# Designing a nanobody against a cyanobacterial HPt domain protein

The target is an HPt domain-containing protein from Cyanophyceae.

Target sequence: MSSNIPINLEYLNQISDGDEEFELELLNLFIEDAKQHLAVAEAAIKTQDFKTLEREAHHIKGSSGNVGAQTMQTVAYALEQQSLKQSLEEVPEKIESLKSYLQEIEVFVANR

Starting nanobody, numbered sequentially rather than by an antibody scheme: EVQLVESGGGLVQAGGSLRLSCVASGITEHYYFQAWYRQPPGNERDWVATITSSRRYYADSVKGRFTVSRDNAKNTLYLQMNSLEPEDTATYYCWDFRSQIWGQGTLVTVSS

Here is the predicted structure of the unmutated complex.
């Protein structure tokens, strides 16, 4: 049950034409970027800065979709919608889910 | 800061051709990871083509019809689209994998 990765590997393989080294580079770039934006989003919770939270969620949603991280894309979309409603309901939980998914992807990259 | 601006979209008859451009600023490295994605009306954004310093990859649906290229002196990414079909109707986005940034998009409409 523990080998589930929140990346559509078939889609990622299509983008890279099967080049595993290239796939890992794409994932590493995505991870670094998502961590930075997620940190900004988390800080925005403390100040209830919904505009920043929306912007960061929108960014993570887009970058997630582009590399096949469909589960993260769905969570980022929900985070964006909560930000638009100016609601913190489930926002900390969504942030923690995104962190958890990134960690799973990091472990996957590290074991390849 | 990386910024991407797409242009060259428009209305074209089926069987026609268009060339899209994406002008990038703020990219300082010799190596470029860039791609074209497209979002058909009412659908999710989907991958079209990728270019690196040494390689070019294409989605099956555009192979043989589309060519991605880059003018490094102008920091400009191109998508030459030939034999266009109504199914190619979409907003086309360029994407930079290193910065995880995309542009505002340029609309391509292919009429039958």
């Amino acid at each position: 049950m523990s080998s589930n990765i929140p990346i559509n590997l078939e889609y990622l393989n299509q983008i890279s034409d099967g080049d595993e080294e290239f796939e890992l580079e794409l994932l590493n770039l995505f991870i670094e970027d998502a961590k930075q934006h997620l940190a900004v989003a988390e800080a925005a919770i403390k100040t209830q800065d919904f505009k920043t939270l929306e912007r960061e969620a929108h960014h993570i949603k887009g970058s997630s979709g582009n590399v096949g991280a469909q589960t993260m894309q769905t969570v980022a979309y929900a985070l964006e919608q909560q930000s638009l409603k100016q609601s913190l309901e489930e926002v900390p939980e969504k942030i923690e889910s995104l962190k958890s998914y990134l960690q799973e992807i990091e472990v996957f990259v590290a074991n390849r | 800061e990386v910024q991407l601006v797409e242009s060259g979209g428009g209305l074209v008859q089926a069987g026609g051709s268009l060339r899209l451009s994406c002008v990038a600023s703020g990219i300082t490295e010799h190596y470029y990871f860039q791609a074209w994605y497209r979002q058909p009306p009412g659908n999710e954004r989907d991958w079209v083509a990728t270019i690196t310093s040494s390689r070019r990859y294409y989605a099956d649906s555009v192979k043989g019809r589309f060519t991605v290229s880059r003018d490094n002196a102008k920091n400009t990414l191109y998508l030459q689209m030939n034999s266009l079909e109504p199914e190619d109707t979409a907003t086309y986005y360029c994407w930079d994998f290193r910065s995880q940034i995309w542009g505002q998009g340029t609309l391509v409409t292919v009429s039958s």

Every structure and outcome here is a computed prediction, not a laboratory measurement.

## 1. F33→V/S99→A

Problem: The binder's F33, in CDR1, rests against target F22, E25, L26 and L29, while S99, in CDR3, grazes target D33. Does F33→V/S99→A damage predicted binding?

Solution: It doesn't; predicted binding improves greatly, and this candidate becomes the incumbent, the design to build on and beat. V33 touches only F22, A99 still grazes D33, and binder R98 loses its salt bridge to target E25. These losses don't explain the gain. Phenylalanine may crowd the target helix, but neither mutation can be credited alone.

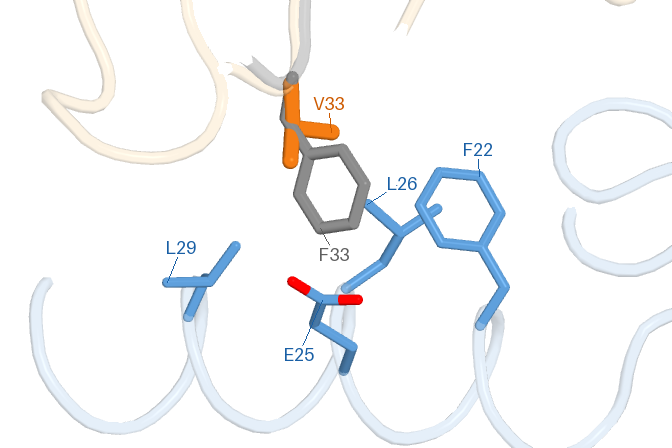
F33→V beside target F22, E25, L26 and L29, with the old side chain gray, the new one orange and the target's residues blue. These views use one predicted model apiece and draw its polar contacts as dashes; a bond that most other predictions lack is treated as absent in the text.

## 2. F97→L

Problem: In CDR3, F97 sits against target L26 and V67. Does F97→L raise, lower or preserve modelled binding?

Solution: It lowers modelled binding sharply, so the incumbent stays. No reliable bound arrangement emerges. Leucine is also hydrophobic, which suggests that this nonpolar patch needs the ring's size or flat shape.

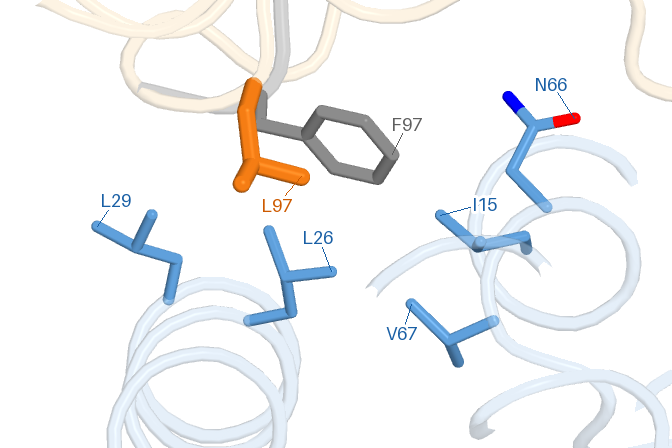
F97→L, laid onto the earlier design's pose, near target I15, L26, L29, N66 and V67.

## 3. T50→F

Problem: T50, in CDR2, contacts the ring of target F22. True or false: T50→F strengthens predicted binding?

Solution: False; predicted binding gets much weaker, and T50 stays. The candidate cannot be placed with confidence. Two aromatic rings can pair well, but there is probably too little room for a second one here.

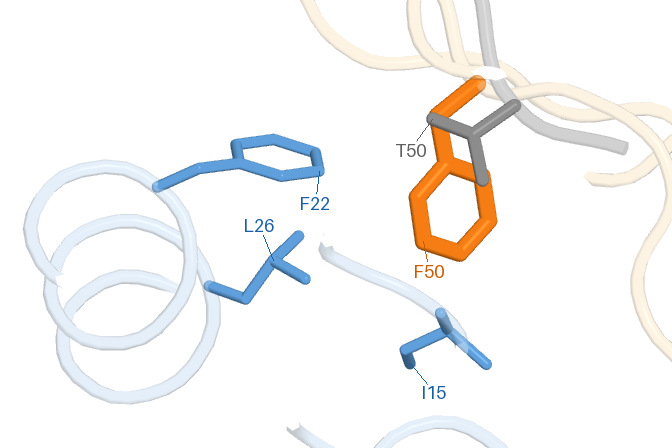
T50→F with target I15, F22 and L26.

## 4. R98→D/A99→N

Problem: In CDR3, R98 leans on target L29 and A99 brushes target D33. Before it goes on an order sheet, is R98→D/A99→N expected to hurt binding?

Solution: Yes, predicted binding suffers badly, with no dependable pose, and both mutations are dropped. Aspartate may be repelled by a target helix carrying E25 and D33, though the asparagine could also be responsible.

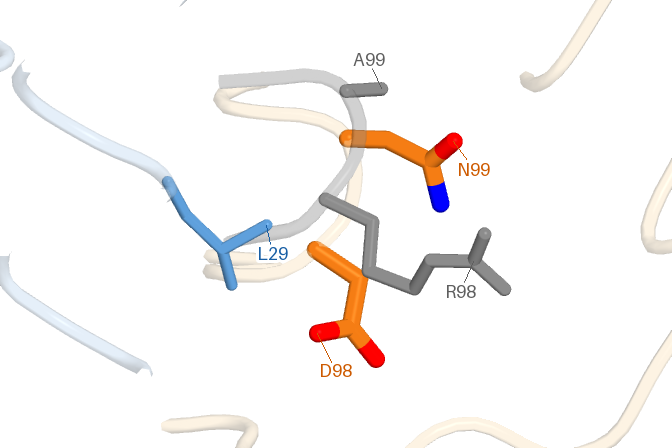
R98→D/A99→N with target L29.

## 5. Q34→R/Q100→N

Problem: Q34, in CDR1, has no consistent target partner, while Q100, in CDR3, lies against target D33. Would the nanobody be expected to bind better or worse after Q34→R/Q100→N?

Solution: Far worse, by the prediction, and the incumbent holds. The complex is too uncertain to show new contacts. Arginine might disturb the nanobody's own packing, or the shorter asparagine might fall short of D33.

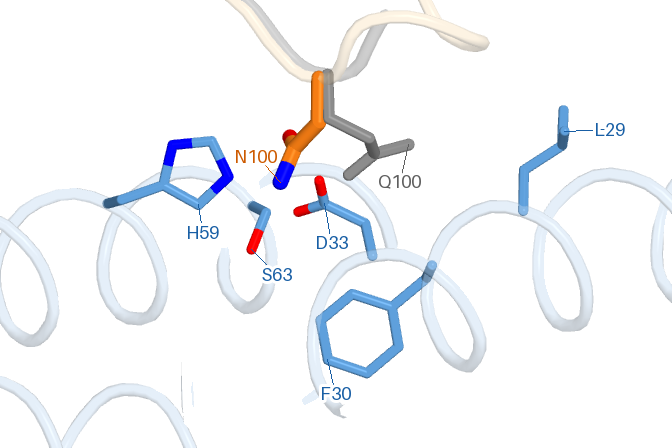
Q100→N, overlaid on the earlier design's pose, near target L29, F30, D33, H59 and S63.

## 6. Y57→H

Problem: Y57, in CDR2, touches target S16, D17 and F22, around the point where a helix gives way to a loop. Which direction does computed binding move with Y57→H?

Solution: Computed binding moves upward, making this the new incumbent. H57 gives up F22, rests against target I15, S16 and D17, and hydrogen-bonds to the backbone of I15 and D17. Its compact, nitrogen-bearing ring probably suits the backbone groups exposed at the helix end.

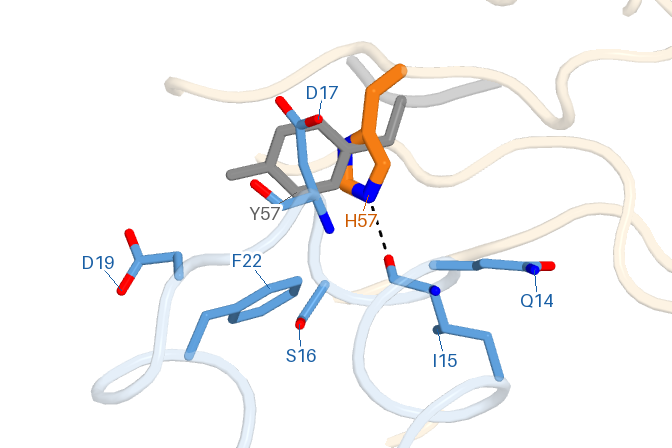
Y57→H with target Q14, I15, S16, D17, D19 and F22.

## 7. Q100→I

Problem: The binder's polar Q100 meets target D33. Does the hydrophobic replacement Q100→I damage predicted binding?

Solution: It does; predicted binding suffers heavily, so Q100 stays. The nanobody shifts, and I100 lands on target G62. Hydrogen bonds vanish between binder Y31 and target E25, and from binder D46 and the W47 backbone to target Y11. A nonpolar group is plausibly a poor neighbor for D33, with effects that spread across the interface.

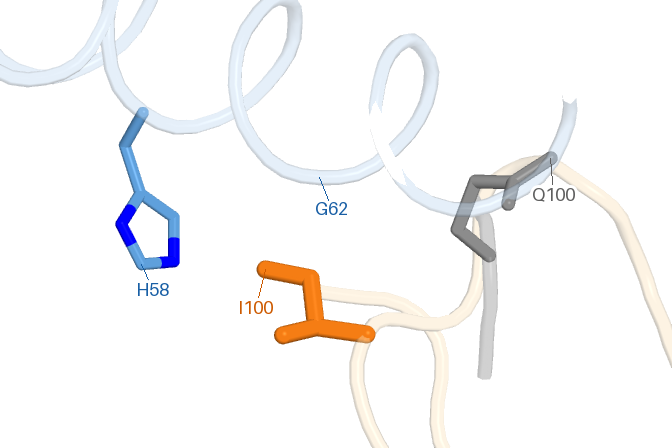
Q100→I, with the old binder laid onto the new pose, near target H58 and G62.

## 8. F97→L

Problem: With H57 now in the binder, its F97 still contacts target L26 and V67. In this setting, does F97→L raise, lower or preserve modelled binding?

Solution: It again lowers modelled binding steeply, leaves the pose unresolved and is discarded. The improvement in CDR2 apparently cannot make up for losing this CDR3 ring.

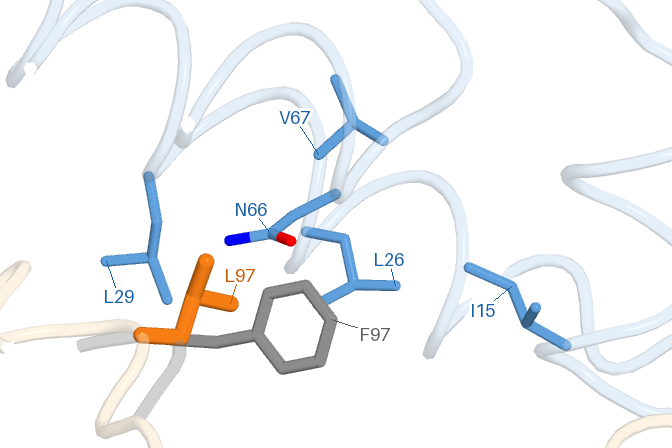
F97→L with target I15, L26, L29, N66 and V67.

## 9. R55→Q/F97→M

Problem: R55, in CDR2, forms a salt bridge with target D19 and touches target F22, while binder F97 meets target L26 and V67. True or false: R55→Q/F97→M strengthens predicted binding?

Solution: False; predicted binding is far weaker, no trustworthy complex appears, and the incumbent remains. The candidate gives up a positive charge and a rigid ring at once, and either loss could matter.

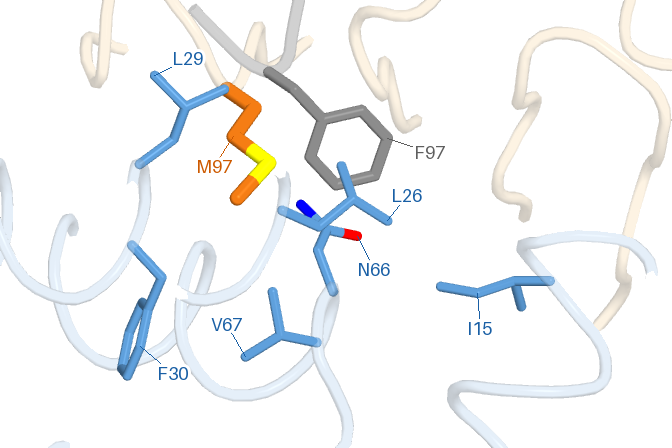
F97→M with target I15, L26, L29, F30, N66 and V67.

## 10. W95→E

Problem: W95, in CDR3, lies over target S63 and N66. Before ordering W95→E, should you expect it to hurt binding?

Solution: Yes, computed binding suffers severely, and W95 is kept. The candidate finds no convincing position. Tryptophan likely offers a broad face to these small, uncharged helix residues, whereas glutamate covers less and brings a charge that is costly to bury.

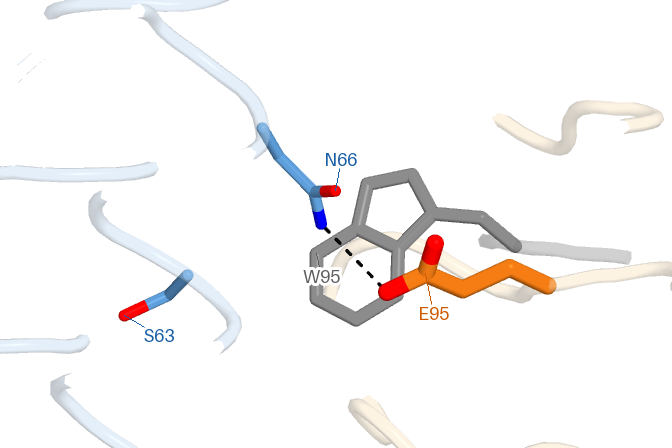
W95→E with target S63 and N66.

## 11. V33→I

Problem: V33, in CDR1, touches only target F22. Would the nanobody be expected to bind better or worse after V33→I?

Solution: Better, by the prediction, and this candidate takes over as incumbent. I33 keeps F22 and reaches target E25. Elsewhere, binder E44 gains a hydrogen bond to target Q73, and binder F97 and W102 pick up target I15 and H59 respectively, while binder R98 eases off target L29. One extra carbon probably fills spare room while preserving valine's branching next to the backbone.

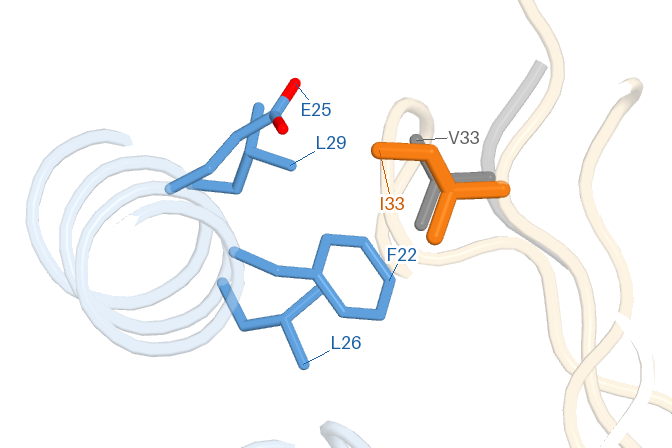
V33→I with target F22, E25, L26 and L29.

## 12. R98→K

Problem: R98, in CDR3, now only skims target E25 and L29. Which direction does computed binding move with R98→K?

Solution: Nowhere; computed binding stays about flat, and the incumbent keeps R98. K98 just brushes L29. Exchanging one long, positive side chain for another seems to matter little where contact is so light.

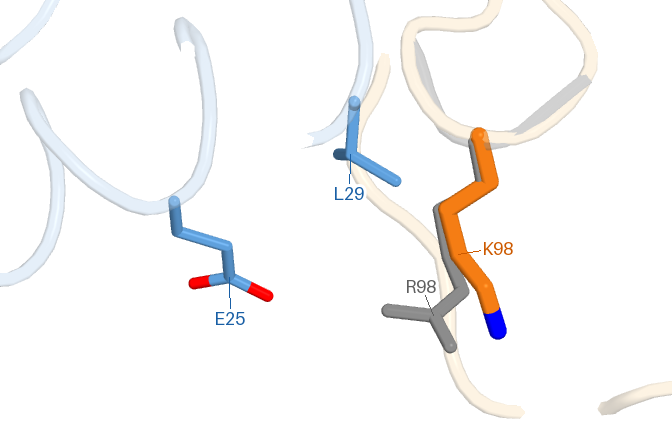
R98→K with target E25 and L29.

## 13. R55→G

Problem: The binder's R55 lies against target D19 and F22, pairing its charge with D19. Does R55→G, which removes the side chain, damage predicted binding?

Solution: It does; predicted binding declines, and the candidate is set aside. G55 makes no lasting contact. The hydrogen bonds from binder E44 to target Q73 and from binder T50 to the target I15 backbone also go, as does binder H57's packing against I15. Arginine may therefore help seat CDR2 as a whole.

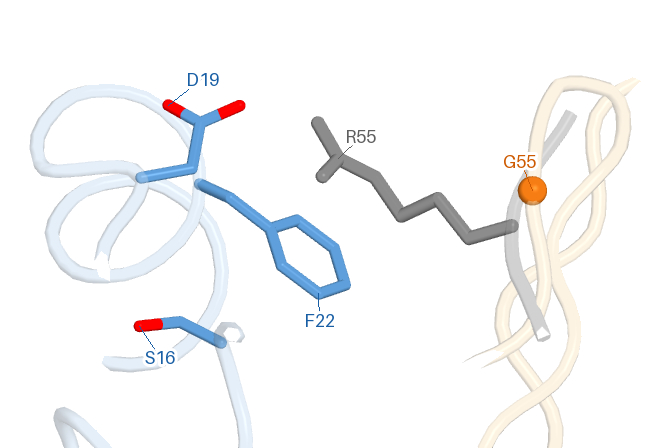
R55→G with target S16, D19 and F22.

## 14. Q100→P

Problem: In CDR3, Q100 still rests on target D33. Does Q100→P raise, lower or preserve modelled binding?

Solution: It lowers modelled binding greatly, with no clear docking position, so the incumbent stands. Proline removes the polar amide beside D33 and restricts the backbone, which may distort CDR3.

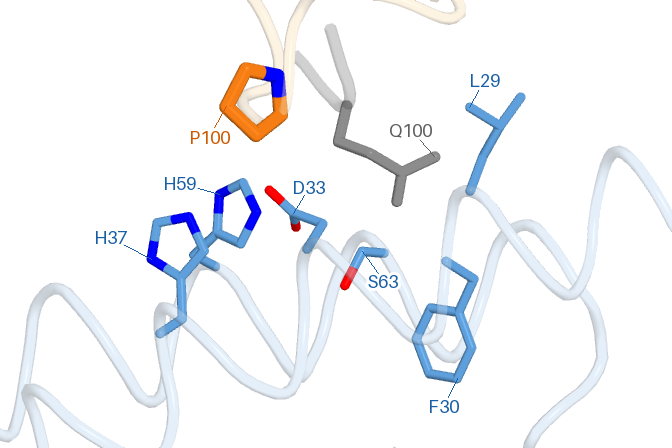
Q100→P, superimposed on the earlier design's pose, near target L29, F30, D33, H37, H59 and S63.

## 15. R55→I

Problem: Binder R55 offers a charge to target D19 and a packing surface to target F22. True or false: R55→I strengthens predicted binding?

Solution: False; predicted binding gets weaker, and R55 stays. I55 holds on to F22 but loses D19. The hydrogen bonds from binder E44 and T50 disappear again, along with binder F97's contact with target I15. Together with the glycine result, this suggests that nonpolar packing cannot replace the salt bridge.

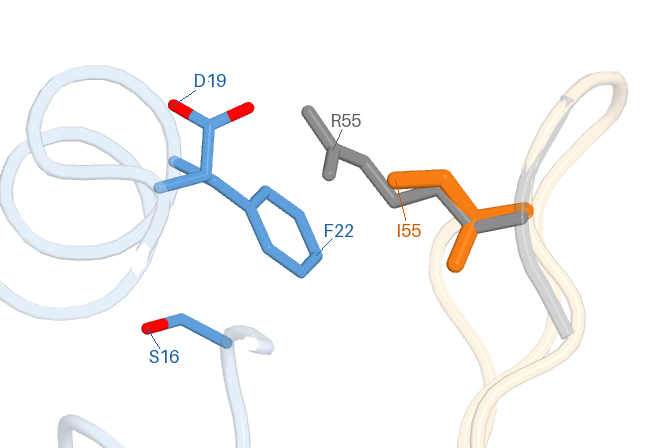
R55→I with target S16, D19 and F22.

## 16. I33→L/R55→L

Problem: Binder I33 contacts target F22 and E25, and binder R55 engages target D19 and F22. Before I33→L/R55→L is ordered, is it expected to hurt binding?

Solution: Yes, predicted binding drops sharply, no credible pose emerges, and neither mutation is kept. L55 cannot form the salt bridge, and L33 branches farther from the backbone than isoleucine does. Both may contribute, but their effects cannot be separated.

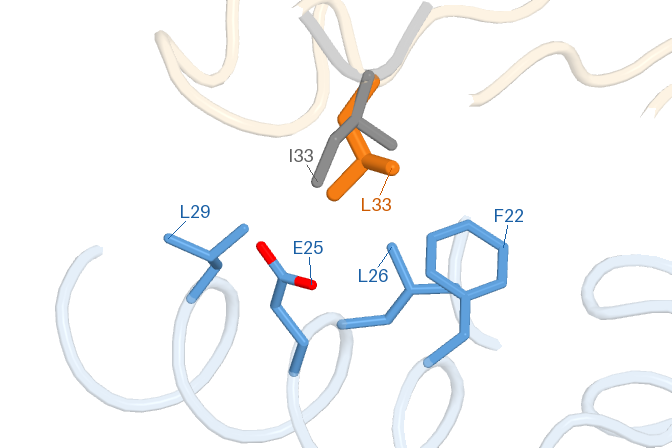
I33→L with target F22, E25, L26 and L29.

## What this target wants from a binder

The best design is candidate 11, which carries F33→I/Y57→H/S99→A relative to the start. It is predicted to bind far better than the starting nanobody, and its interface is modelled with confidence.

Final sequence: EVQLVESGGGLVQAGGSLRLSCVASGITEHYYIQAWYRQPPGNERDWVATITSSRRHYADSVKGRFTVSRDNAKNTLYLQMNSLEPEDTATYYCWDFRAQIWGQGTLVTVSS

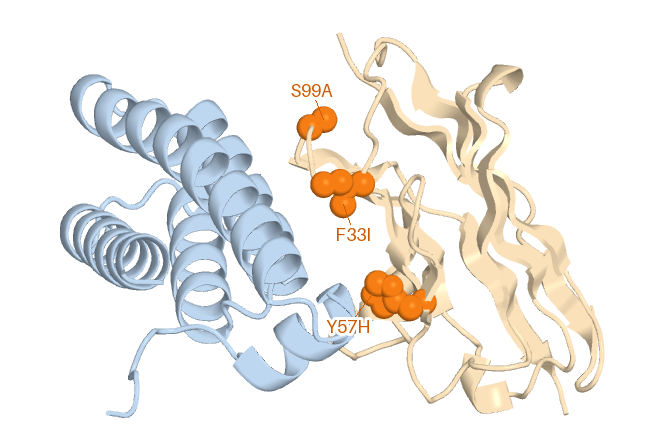
The whole final complex, with the target pale blue, the binder pale orange and the side chains that differ from the start as orange spheres.

Around target F22, the predictions favor modestly sized side chains that branch near the backbone: the binder's I33, T50 and the untested T52. At the neighboring helix end and loop, they favor histidine at binder position 57, hydrogen-bonding to the backbone of target I15 and D17, and arginine at 55, pairing with target D19.

In CDR3, they favor aromatic rings, with W95 over target S63 and N66 and F97 against target I15 and L26, plus a polar glutamine at 100 beside target D33. Binder position 98 accepts arginine or lysine, and the value of A99 alone is unknown.

The framework also carries part of the modelled interface, though no candidate mutates these positions. Binder Y37 hydrogen-bonds to the target N66 backbone, E44 to target Q73, and D46 and the W47 backbone to target Y11, while binder W102 rests on target H59 and G62.

In the binder, the predictions argue against a bulky ring at 50, losing the positive charge at 55, giving up the rings at 95 or 97, and placing isoleucine or proline at 100.